# A nanobody against a gammaproteobacterial copper-binding protein

The surface covered by the binder was mostly β-strand, bordered by loops, and it mixed aliphatic and aromatic side chains with charges of both signs. It belonged to a copper-binding protein from Gammaproteobacteria, and the binder was a nanobody of 112 residues. All structures and binding effects described here were computed, and none was tested by experiment.

Target sequence: MKKNFKIFSITLLVFLATFQAKAHHGYPQYNLGGEGMALHGKIVTYRISNPHSYMTLIVVDDAGEEEVWAIETTDTARGMRTKGFTPTTLQAGDEVTMMVAPALNGDRTAVFRSVELADGTILPASGQ

Starting nanobody: EVQLVESGGGLVQAGGSLRLSCVASGIDIEDDVMAWYRQPPGNERDWVATIADDKTVSADSVKGRFTVSRDNAKNTLYLQMNSLEPEDTATYYCWDAWDRIWGQGTLVTVSS

Modelled complex:
């Protein structure tokens, strides 16, 4: 006596071994998902440029130890201008509070989030 | 693939001078933020000096004695150390900010 068998669906295991996401716009080396950290310091270098702008800050910790932070932006020069930054918005010697997303490996490098100037102005403006 | 290789360390008497070199390969250093750090024996790694664009800044402990510079054509960062003191004894490291790469270090010993 032969029984009829119903064909079951073949479960396809798809390995995404060849999936290439174009992640060239990400910054996976930084803690971008965290709350960020505040750096209180003096501007050394401020450059609006393509493909990215950057700043350097000298920071003195509570123990009196000096350190320099290298801070990059994820924006083009046009993107920075849209956010209210001009080539003279920051100058060497300016005292600022800067919010950043720090490097995951503990190096003194970060992605720029915002800056509070000595007069209390915050850039980018709220909502940007 | 990216490497920083320091050289120029050695034994020097107090008051002497030494120039350290850091040769980069696999990157161009022209637009980078680069720095020198030092680690005294048994201590933490301390910041020494940074170059960014055409600007330099140095730690107060070395200001006026140490000068950071770079030669973009040779892809090399320099630290000129003058008026060396025994407290300057350390392993000196080169660092590149954007690649987050450290050299292996070069030892400087300043005898009293």
């Amino acid at each position: 006596m032969k029984k009829n068998f119903k064909i079951f669906s073949i479960t396809l295991l798809v390995f995404l071994a060849t999936f290439q996401a174009k992640a060239h716009h990400g910054y996976p080396q930084y803690n971008l998902g965290g709350e960020g950290m505040a750096l209180h310091g003096k501007i050394v270098t401020y450059r609006i440029s393509n493909p990215h702008s950057y700043m350097t800050l000298i920071v003195v910790d509570d123990a009196g130890e000096e350190e320099v932070w290298a801070i990059e932006t994820t924006d083009t020069a046009r993107g920075m201008r849209t956010k209210g930054f001009t080539p003279t918005t920051l100058q060497a010697g300016d005292e600022v509070t800067m919010m950043v997303a720090p490097a995951l490996n503990g190096d003194r490098t970060a992605v720029f989030r915002s800056v509070e100037l000595a007069d209390g102005t915050i850039l980018p403006a709220s909502g940007q | 693939e990216v490497q920083l290789v320091e050289s120029g360390g050695g034994l020097v008497q107090a008051g002497g001078s030494l120039r350290l070199s850091c040769v980069a390969s696999g990157i161009d250093i022209e637009d980078d933020v680069m720095a020198w750090y030092r680690q005294p024996p048994g201590n933490e790694r301390d910041w020494v000096a940074t170059i960014a664009d055409d600007k330099t800044v140095s730690a107060d402990s070395v200001k006026g004695r140490f000068t950071v510079s770079r030669d973009n054509a040779k892809n090399t960062l320099y630290l000129q150390m003058n008026s060396l003191e025994p407290e300057d004894t350390a392993t000196y490291y080169c660092w590149d900010a954007w690649d987050r790469i450290w050299g292996q270090g070069t030892l400087v010993t300043v005898s009293s």

Residues are numbered sequentially along each chain, without an antibody numbering scheme. Each trial mutated the working design, the best one so far, and was compared with it.

## 1. Binder positions 33 and 100

In the model, asparagine in place of Val33, with isoleucine in place of Arg100, appeared to leave the binder far worse at binding. Val33 in CDR1 had rested against the target's Tyr54, Thr56 and Ala70, and Arg100 in CDR3 against its Gln29, Asp107 and Thr109. The variant could not be placed reliably. Either a polar amide on a largely nonpolar patch or the loss of the long, charged arginine could have been responsible.

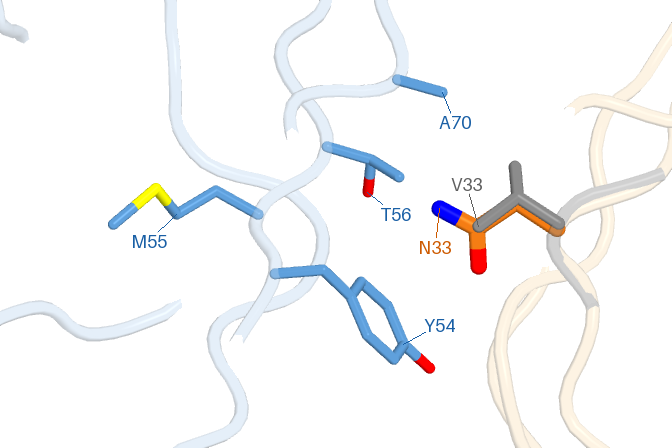
Asparagine in place of Val33, overlaid on the earlier pose, with the old side chain gray, the new one orange and target Tyr54, Met55, Thr56 and Ala70 blue. Dashes in these pictures mark polar contacts in a single prediction; the discussion ignores those that don't recur across predictions.

## 2. Binder position 57

Predicted affinity following the introduction of phenylalanine in place of Val57 turned out much lower. This CDR2 valine had lain against the target's Val44, and the variant had no dependable bound structure. Since both side chains are hydrophobic, the ring's bulk or shape was the probable difficulty.

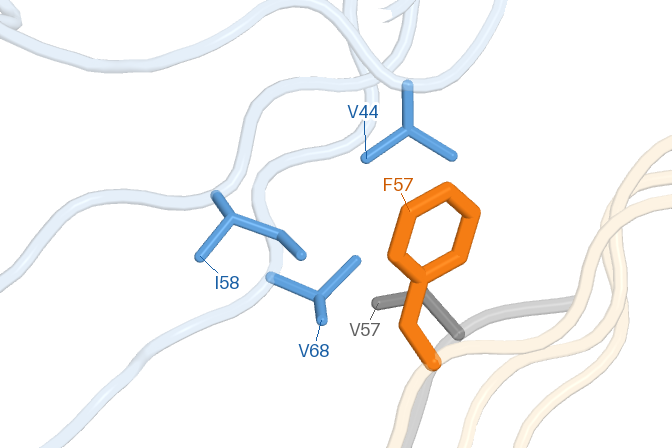
Phenylalanine in place of Val57, with target Val44, Ile58 and Val68.

## 3. Binder position 100

With glutamine in place of Arg100, the binder was predicted to be far looser than the working design, and its position on the target became uncertain. Glutamine can form hydrogen bonds but is shorter and uncharged. It may have lacked arginine's reach across the target's Gln29 and Thr109, or its attraction to Asp107.

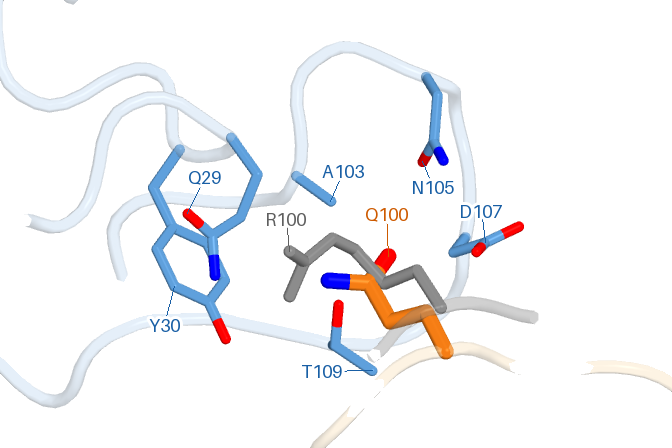
Glutamine in place of Arg100, with target Gln29, Tyr30, Asp107 and Thr109.

## 4. Binder positions 33 and 98

Alanine in place of Val33, with arginine in place of Trp98, appeared to make modelled binding far worse. Trp98 in CDR3 had spread over the target's Tyr54, Ala70, Ile71 and Glu72, sharing Tyr54 and Ala70 with the binder's Val33. No convincing complex emerged. Both mutations withdrew nonpolar surface from the same patch, a plausible cause, although their shares could not be separated.

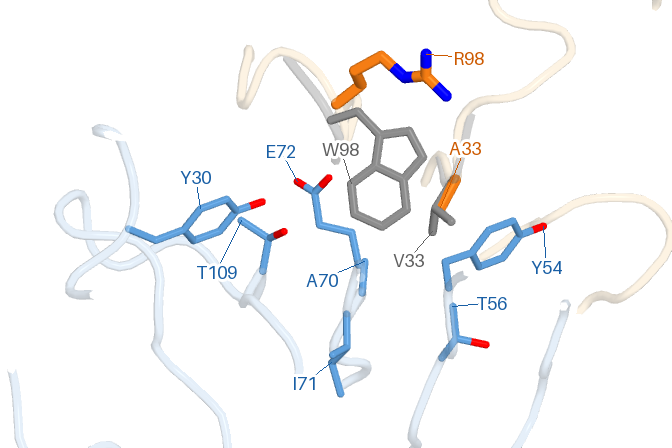
Arginine in place of Trp98 and alanine in place of Val33, overlaid on the earlier pose, with target Tyr54, Thr56, Ala70, Ile71 and Glu72.

## 5. Binder positions 31 and 53

After glycine was put in place of Asp31 and threonine in place of Asp53, computed affinity turned out much lower. These aspartates, in CDR1 and CDR2, had both formed salt bridges with the target's Arg47, and Asp53 also had a backbone hydrogen bond with its Tyr54. The variant's placement was unreliable, perhaps because neither replacement could balance the arginine's charge.

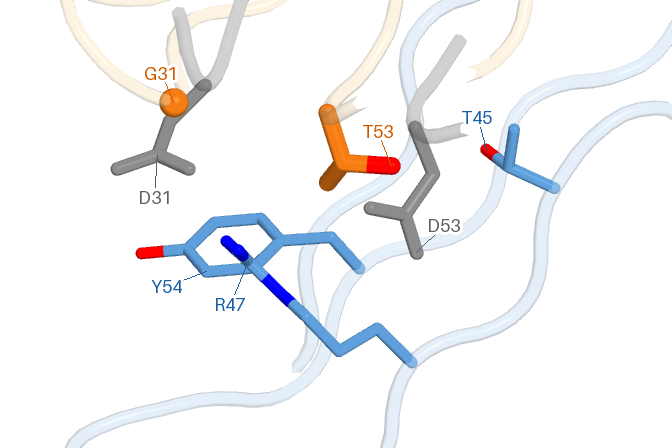
Threonine in place of Asp53 and glycine in place of Asp31, with target Thr45, Arg47 and Tyr54.

## 6. Binder positions 31 and 100

Threonine in place of Asp31, with asparagine in place of Arg100, gave a binder expected to be far looser than the working design. No trustworthy arrangement was found. The pair removed a charge partner of the target's Arg47 and shortened the side chain facing its Gln29. Because glutamine at 100 had been damaging alone, the loss could not be assigned to position 31.

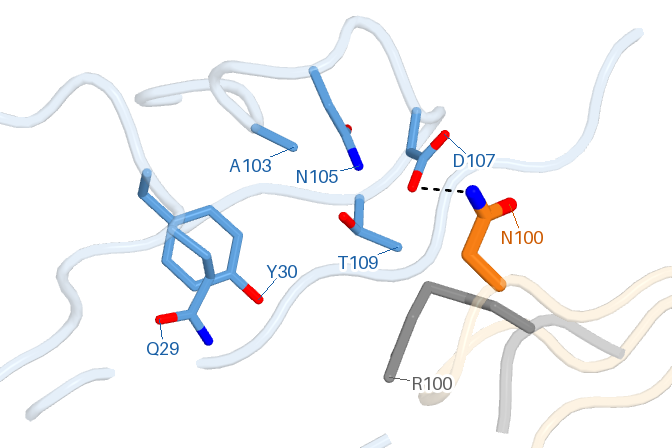
Asparagine in place of Arg100, with target Gln29, Tyr30, Asp107 and Thr109.

## 7. Binder position 59

In the model, arginine in place of Ala59 appeared to leave the binder far better at binding. The CDR2 alanine had only grazed the target's Glu66, whereas arginine reached Glu65 and formed a salt bridge. The binder's Asp46 and Asp60 lay close to Glu65 and Glu66 respectively, so a positive charge may also have eased the repulsion in this acidic corner. The variant became the working design.

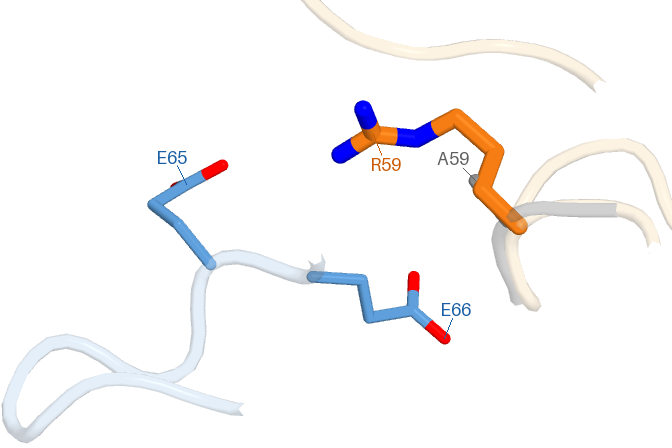
Arginine in place of Ala59, with target Glu65 and Glu66.

## 8. Binder positions 98 and 100

Predicted affinity with aspartate in place of Trp98 and tyrosine in place of Arg100 turned out much lower, and the model settled on no credible complex. Aspartate offered little of tryptophan's broad surface and might have been repelled by the target's Glu72. Tyrosine also altered the side chain resting on the target's Gln29, so either mutation could have mattered.

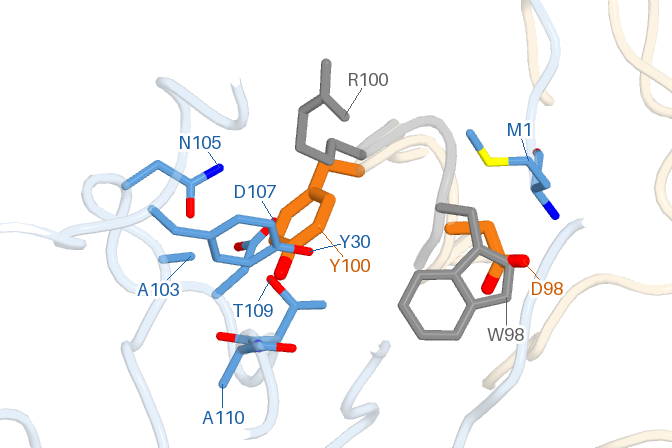
Aspartate in place of Trp98 and tyrosine in place of Arg100, overlaid on the earlier pose, with target Tyr30, Asn105, Asp107 and Thr109.

## 9. Binder positions 33 and 99

With threonine in place of Val33 and tyrosine in place of Asp99, the binder was predicted to be far looser, and its bound position was unresolved. Threonine kept valine's shape but presented a hydroxyl to the patch around the target's Tyr54 and Ala70. Asp99 had made no lasting contact, yet a large ring there might have disturbed CDR3. Neither explanation was tested alone.

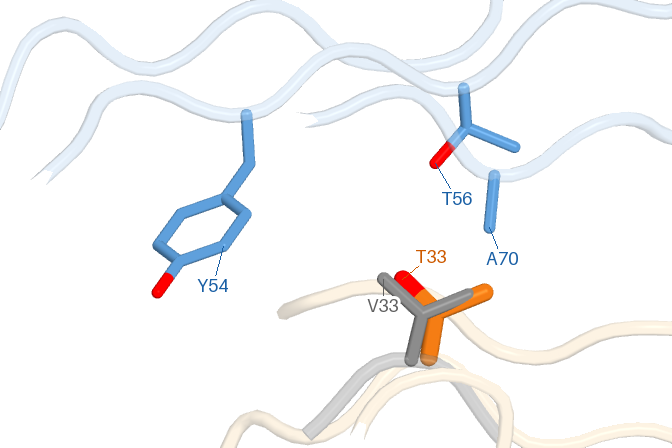
Threonine in place of Val33, with target Tyr54, Thr56 and Ala70.

## 10. Binder positions 59 and 99

Lysine in place of Arg59, with tryptophan in place of Asp99, appeared to make modelled binding far worse. Lysine preserved the salt bridge to the target's Glu65. The new tryptophan met the target's Lys3, while the binder's neighbouring Trp98 lost contact with Ile71. This suggested that bulk at 99 had unsettled CDR3, though a cost from lysine could not be excluded.

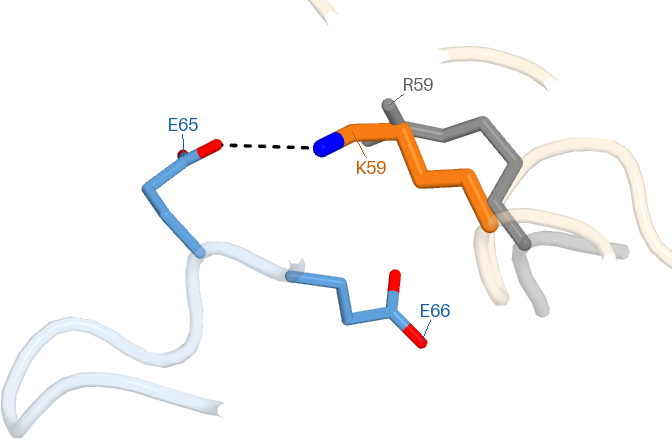
Lysine in place of Arg59, with target Glu65 and Glu66.

## 11. Binder positions 55 and 100

Computed affinity with valine in place of Lys55 and histidine in place of Arg100 turned out higher. In CDR2, valine lay against the target's Thr45 as lysine had. Histidine kept arginine's contact with the target's Gln29 and added packing and a hydrogen bond with Tyr30. Its compact polar ring may have suited this loop, but valine could also have contributed. Both mutations were carried forward.

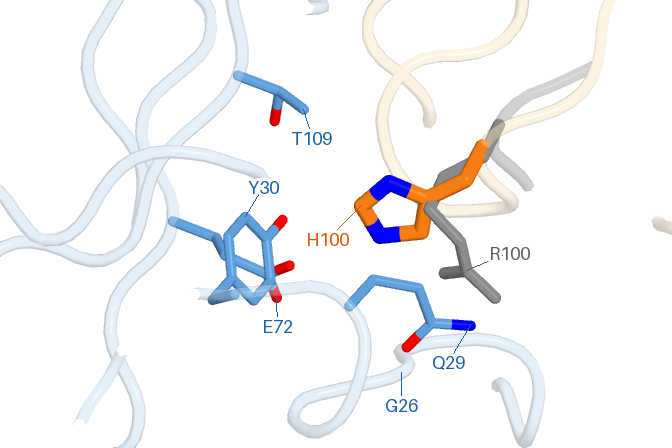
Histidine in place of Arg100, with target Gly26, Gln29, Tyr30, Glu72 and Thr109.

## 12. Binder position 99

With glycine in place of Asp99, the binder was predicted to be tighter than the working design. Aspartate had just brushed the target's His24, and glycine made no persistent contact, so the contacts did not explain the gain. Glycine may have allowed a more comfortable CDR3 backbone or removed an unhelpful charge. The mutation was kept.

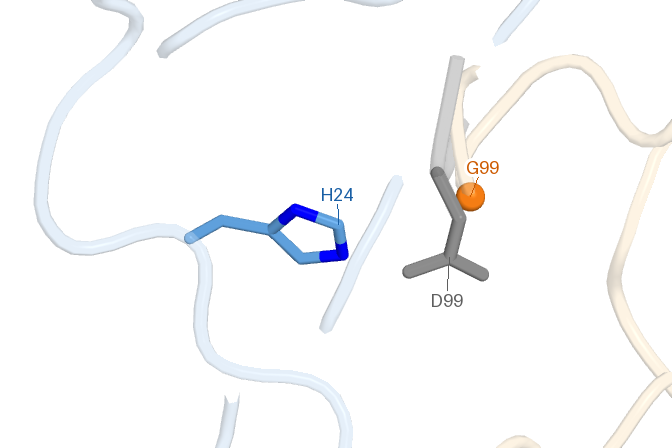
Glycine in place of Asp99, with target His24.

## 13. Binder position 100

In the model, threonine in place of His100 appeared to leave the binder worse at binding. Histidine had nestled against the target's Gln29 and Tyr30, whereas threonine made only glancing contact with Gln29, Asn105, Asp107 and Thr109. The binder's Trp95 gained packing against Asp107, apparently too little to make up for the missing ring.

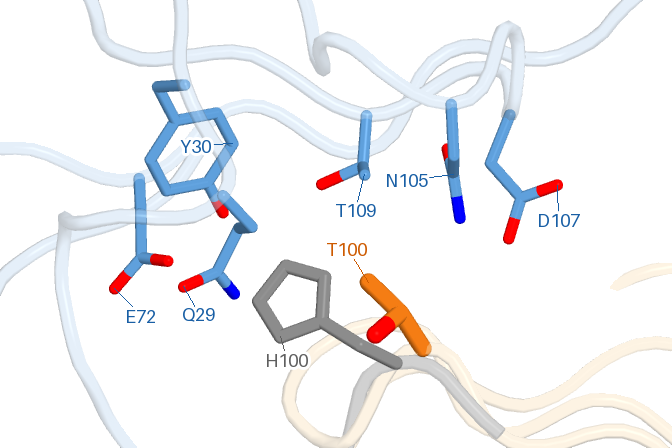
Threonine in place of His100, with target Gln29, Tyr30, Asn105, Asp107 and Thr109.

## 14. Binder position 30

Predicted affinity with serine in place of Glu30 turned out essentially unchanged. Neither side chain at this CDR1 position engaged the target consistently, which probably explained why the charge could be removed without consequence. The working design retained glutamate.

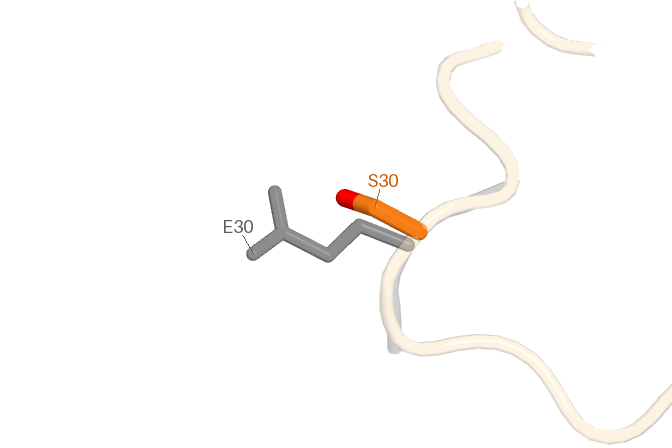
Serine in place of Glu30, with no target residue close enough to be drawn.

## 15. Binder positions 28 and 33

Proline in place of Asp28, with isoleucine in place of Val33, gave a binder expected to be looser than the working design. Position 28 had no stable contact before or after. Isoleucine kept valine's partners on the target, Tyr54, Thr56 and Ala70, but the binder's Ala52 lost its packing against Tyr54. The extra carbon may have crowded this patch, or proline may have reshaped CDR1.

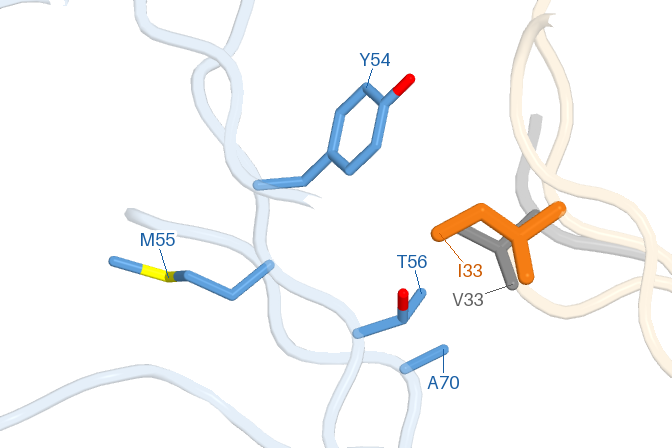
Isoleucine in place of Val33, with target Tyr54, Met55, Thr56 and Ala70.

## 16. Binder positions 97 and 100

Leucine in place of Ala97, with serine in place of His100, appeared to make modelled binding far worse. Alanine had only skimmed the target's Ala70 and Thr109, while leucine pressed against Ala70 and Glu72. Serine hydrogen-bonded to the target's Gln29 but gave up histidine's packing there and on Tyr30.

Elsewhere, the binder's Val33 parted from Ala70, its Trp47 parted from Ile58, and its Asp60 lost a backbone hydrogen bond with Glu66. Such scattered losses suggested that the whole binder had shifted, making the new local contacts a poor exchange.

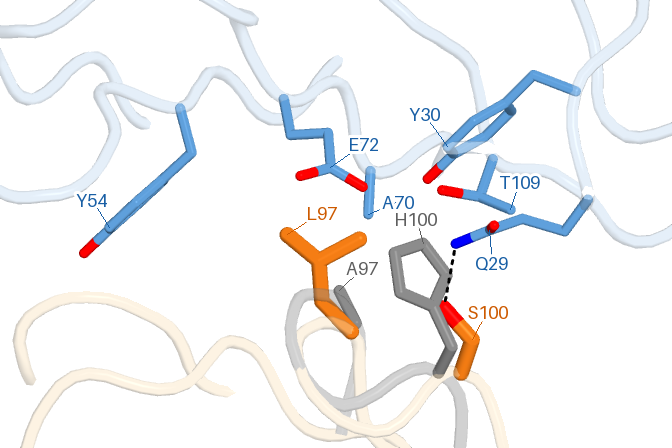
Serine in place of His100 and leucine in place of Ala97, with target Gln29, Tyr30, Ala70, Glu72 and Thr109.

## 17. Binder position 100

Computed affinity with tryptophan in place of His100 turned out much lower, and the variant could not be positioned with confidence. Tryptophan's fused rings may have been too large for the space beside the target's Gln29 and Tyr30. Since slender arginine had been accommodated and smaller threonine had also fallen short, shape seemed to matter as well as size.

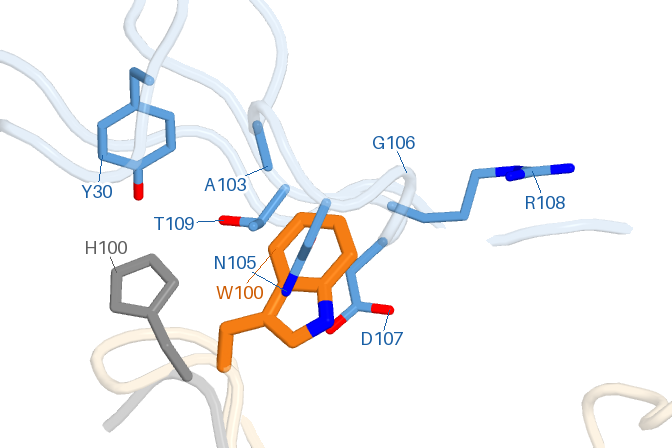
Tryptophan in place of His100, overlaid on the earlier pose, with target Tyr30, Asn105, Asp107 and Thr109.

## 18. Binder positions 33 and 55

With isoleucine in place of Val33 and glycine in place of Val55, the binder was predicted to be far looser, and no reliable complex was obtained. Glycine removed the side chain covering the target's Thr45 and may have loosened CDR2. Isoleucine had been part of a milder loss in trial 15, which hinted at a cost from glycine, although the different pairings left this unproven.

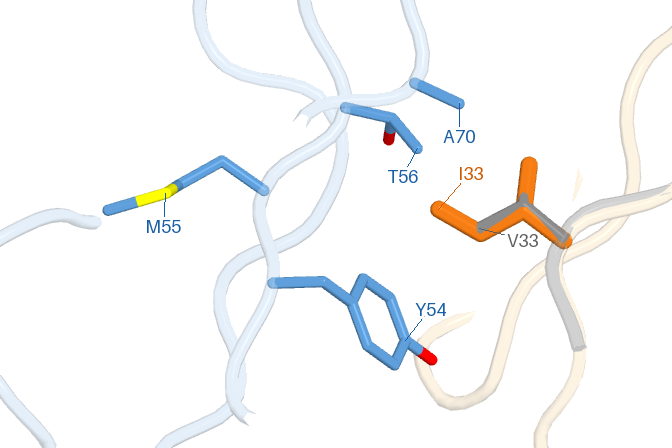
Isoleucine in place of Val33, overlaid on the earlier pose, with target Tyr54, Met55, Thr56 and Ala70.

## The final design

The best design overall came from trial 12 and carried valine in place of Lys55, arginine in place of Ala59, glycine in place of Asp99 and histidine in place of Arg100. Its interface was modelled with confidence, and it was predicted to bind far better than the starting nanobody.

Final sequence: EVQLVESGGGLVQAGGSLRLSCVASGIDIEDDVMAWYRQPPGNERDWVATIADDVTVSRDSVKGRFTVSRDNAKNTLYLQMNSLEPEDTATYYCWDAWGHIWGQGTLVTVSS

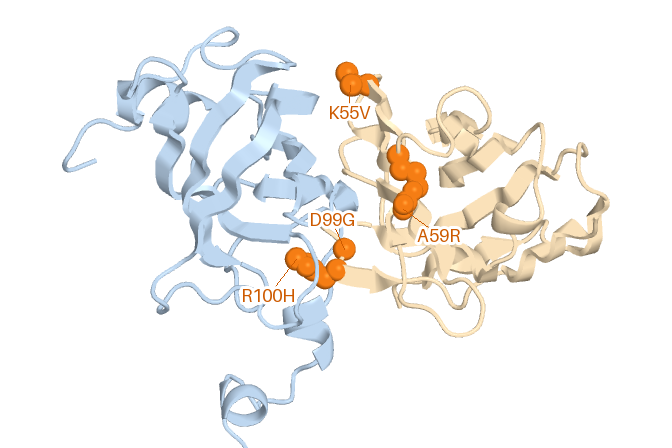
The whole final complex, with the target pale blue, the binder pale orange and the side chains that differ from the start as orange spheres.

## What the target wanted from a binder

The predictions favored nonpolar cover over the target's Tyr54 and Ala70, supplied by the binder's Val33 and Trp98, although neither was mutated alone. They also favored modest hydrophobic side chains along the strands, with the binder's Val57 on Val44 and, less certainly, its Val55 on Thr45. The binder's Trp47 and Thr50 near the target's Val68, and its Trp95 and Trp102 at Asp107, contributed contacts but were never varied.

Around this core, the models favored complementary charges: the binder's Asp31 and Asp53 facing the target's Arg47, and arginine at 59 facing Glu65, the largest gain from a single mutation. In CDR3 they preferred glycine at 99 and histidine at 100, against the target's Gln29 and Tyr30.

The clearest mutations to avoid, on these predictions, were phenylalanine at binder position 57 and glutamine, threonine or tryptophan at 100. Paired mutations also counselled against adding bulk at 97 or 99, replacing Val33 or Trp98, and removing the acidic partners of the target's Arg47.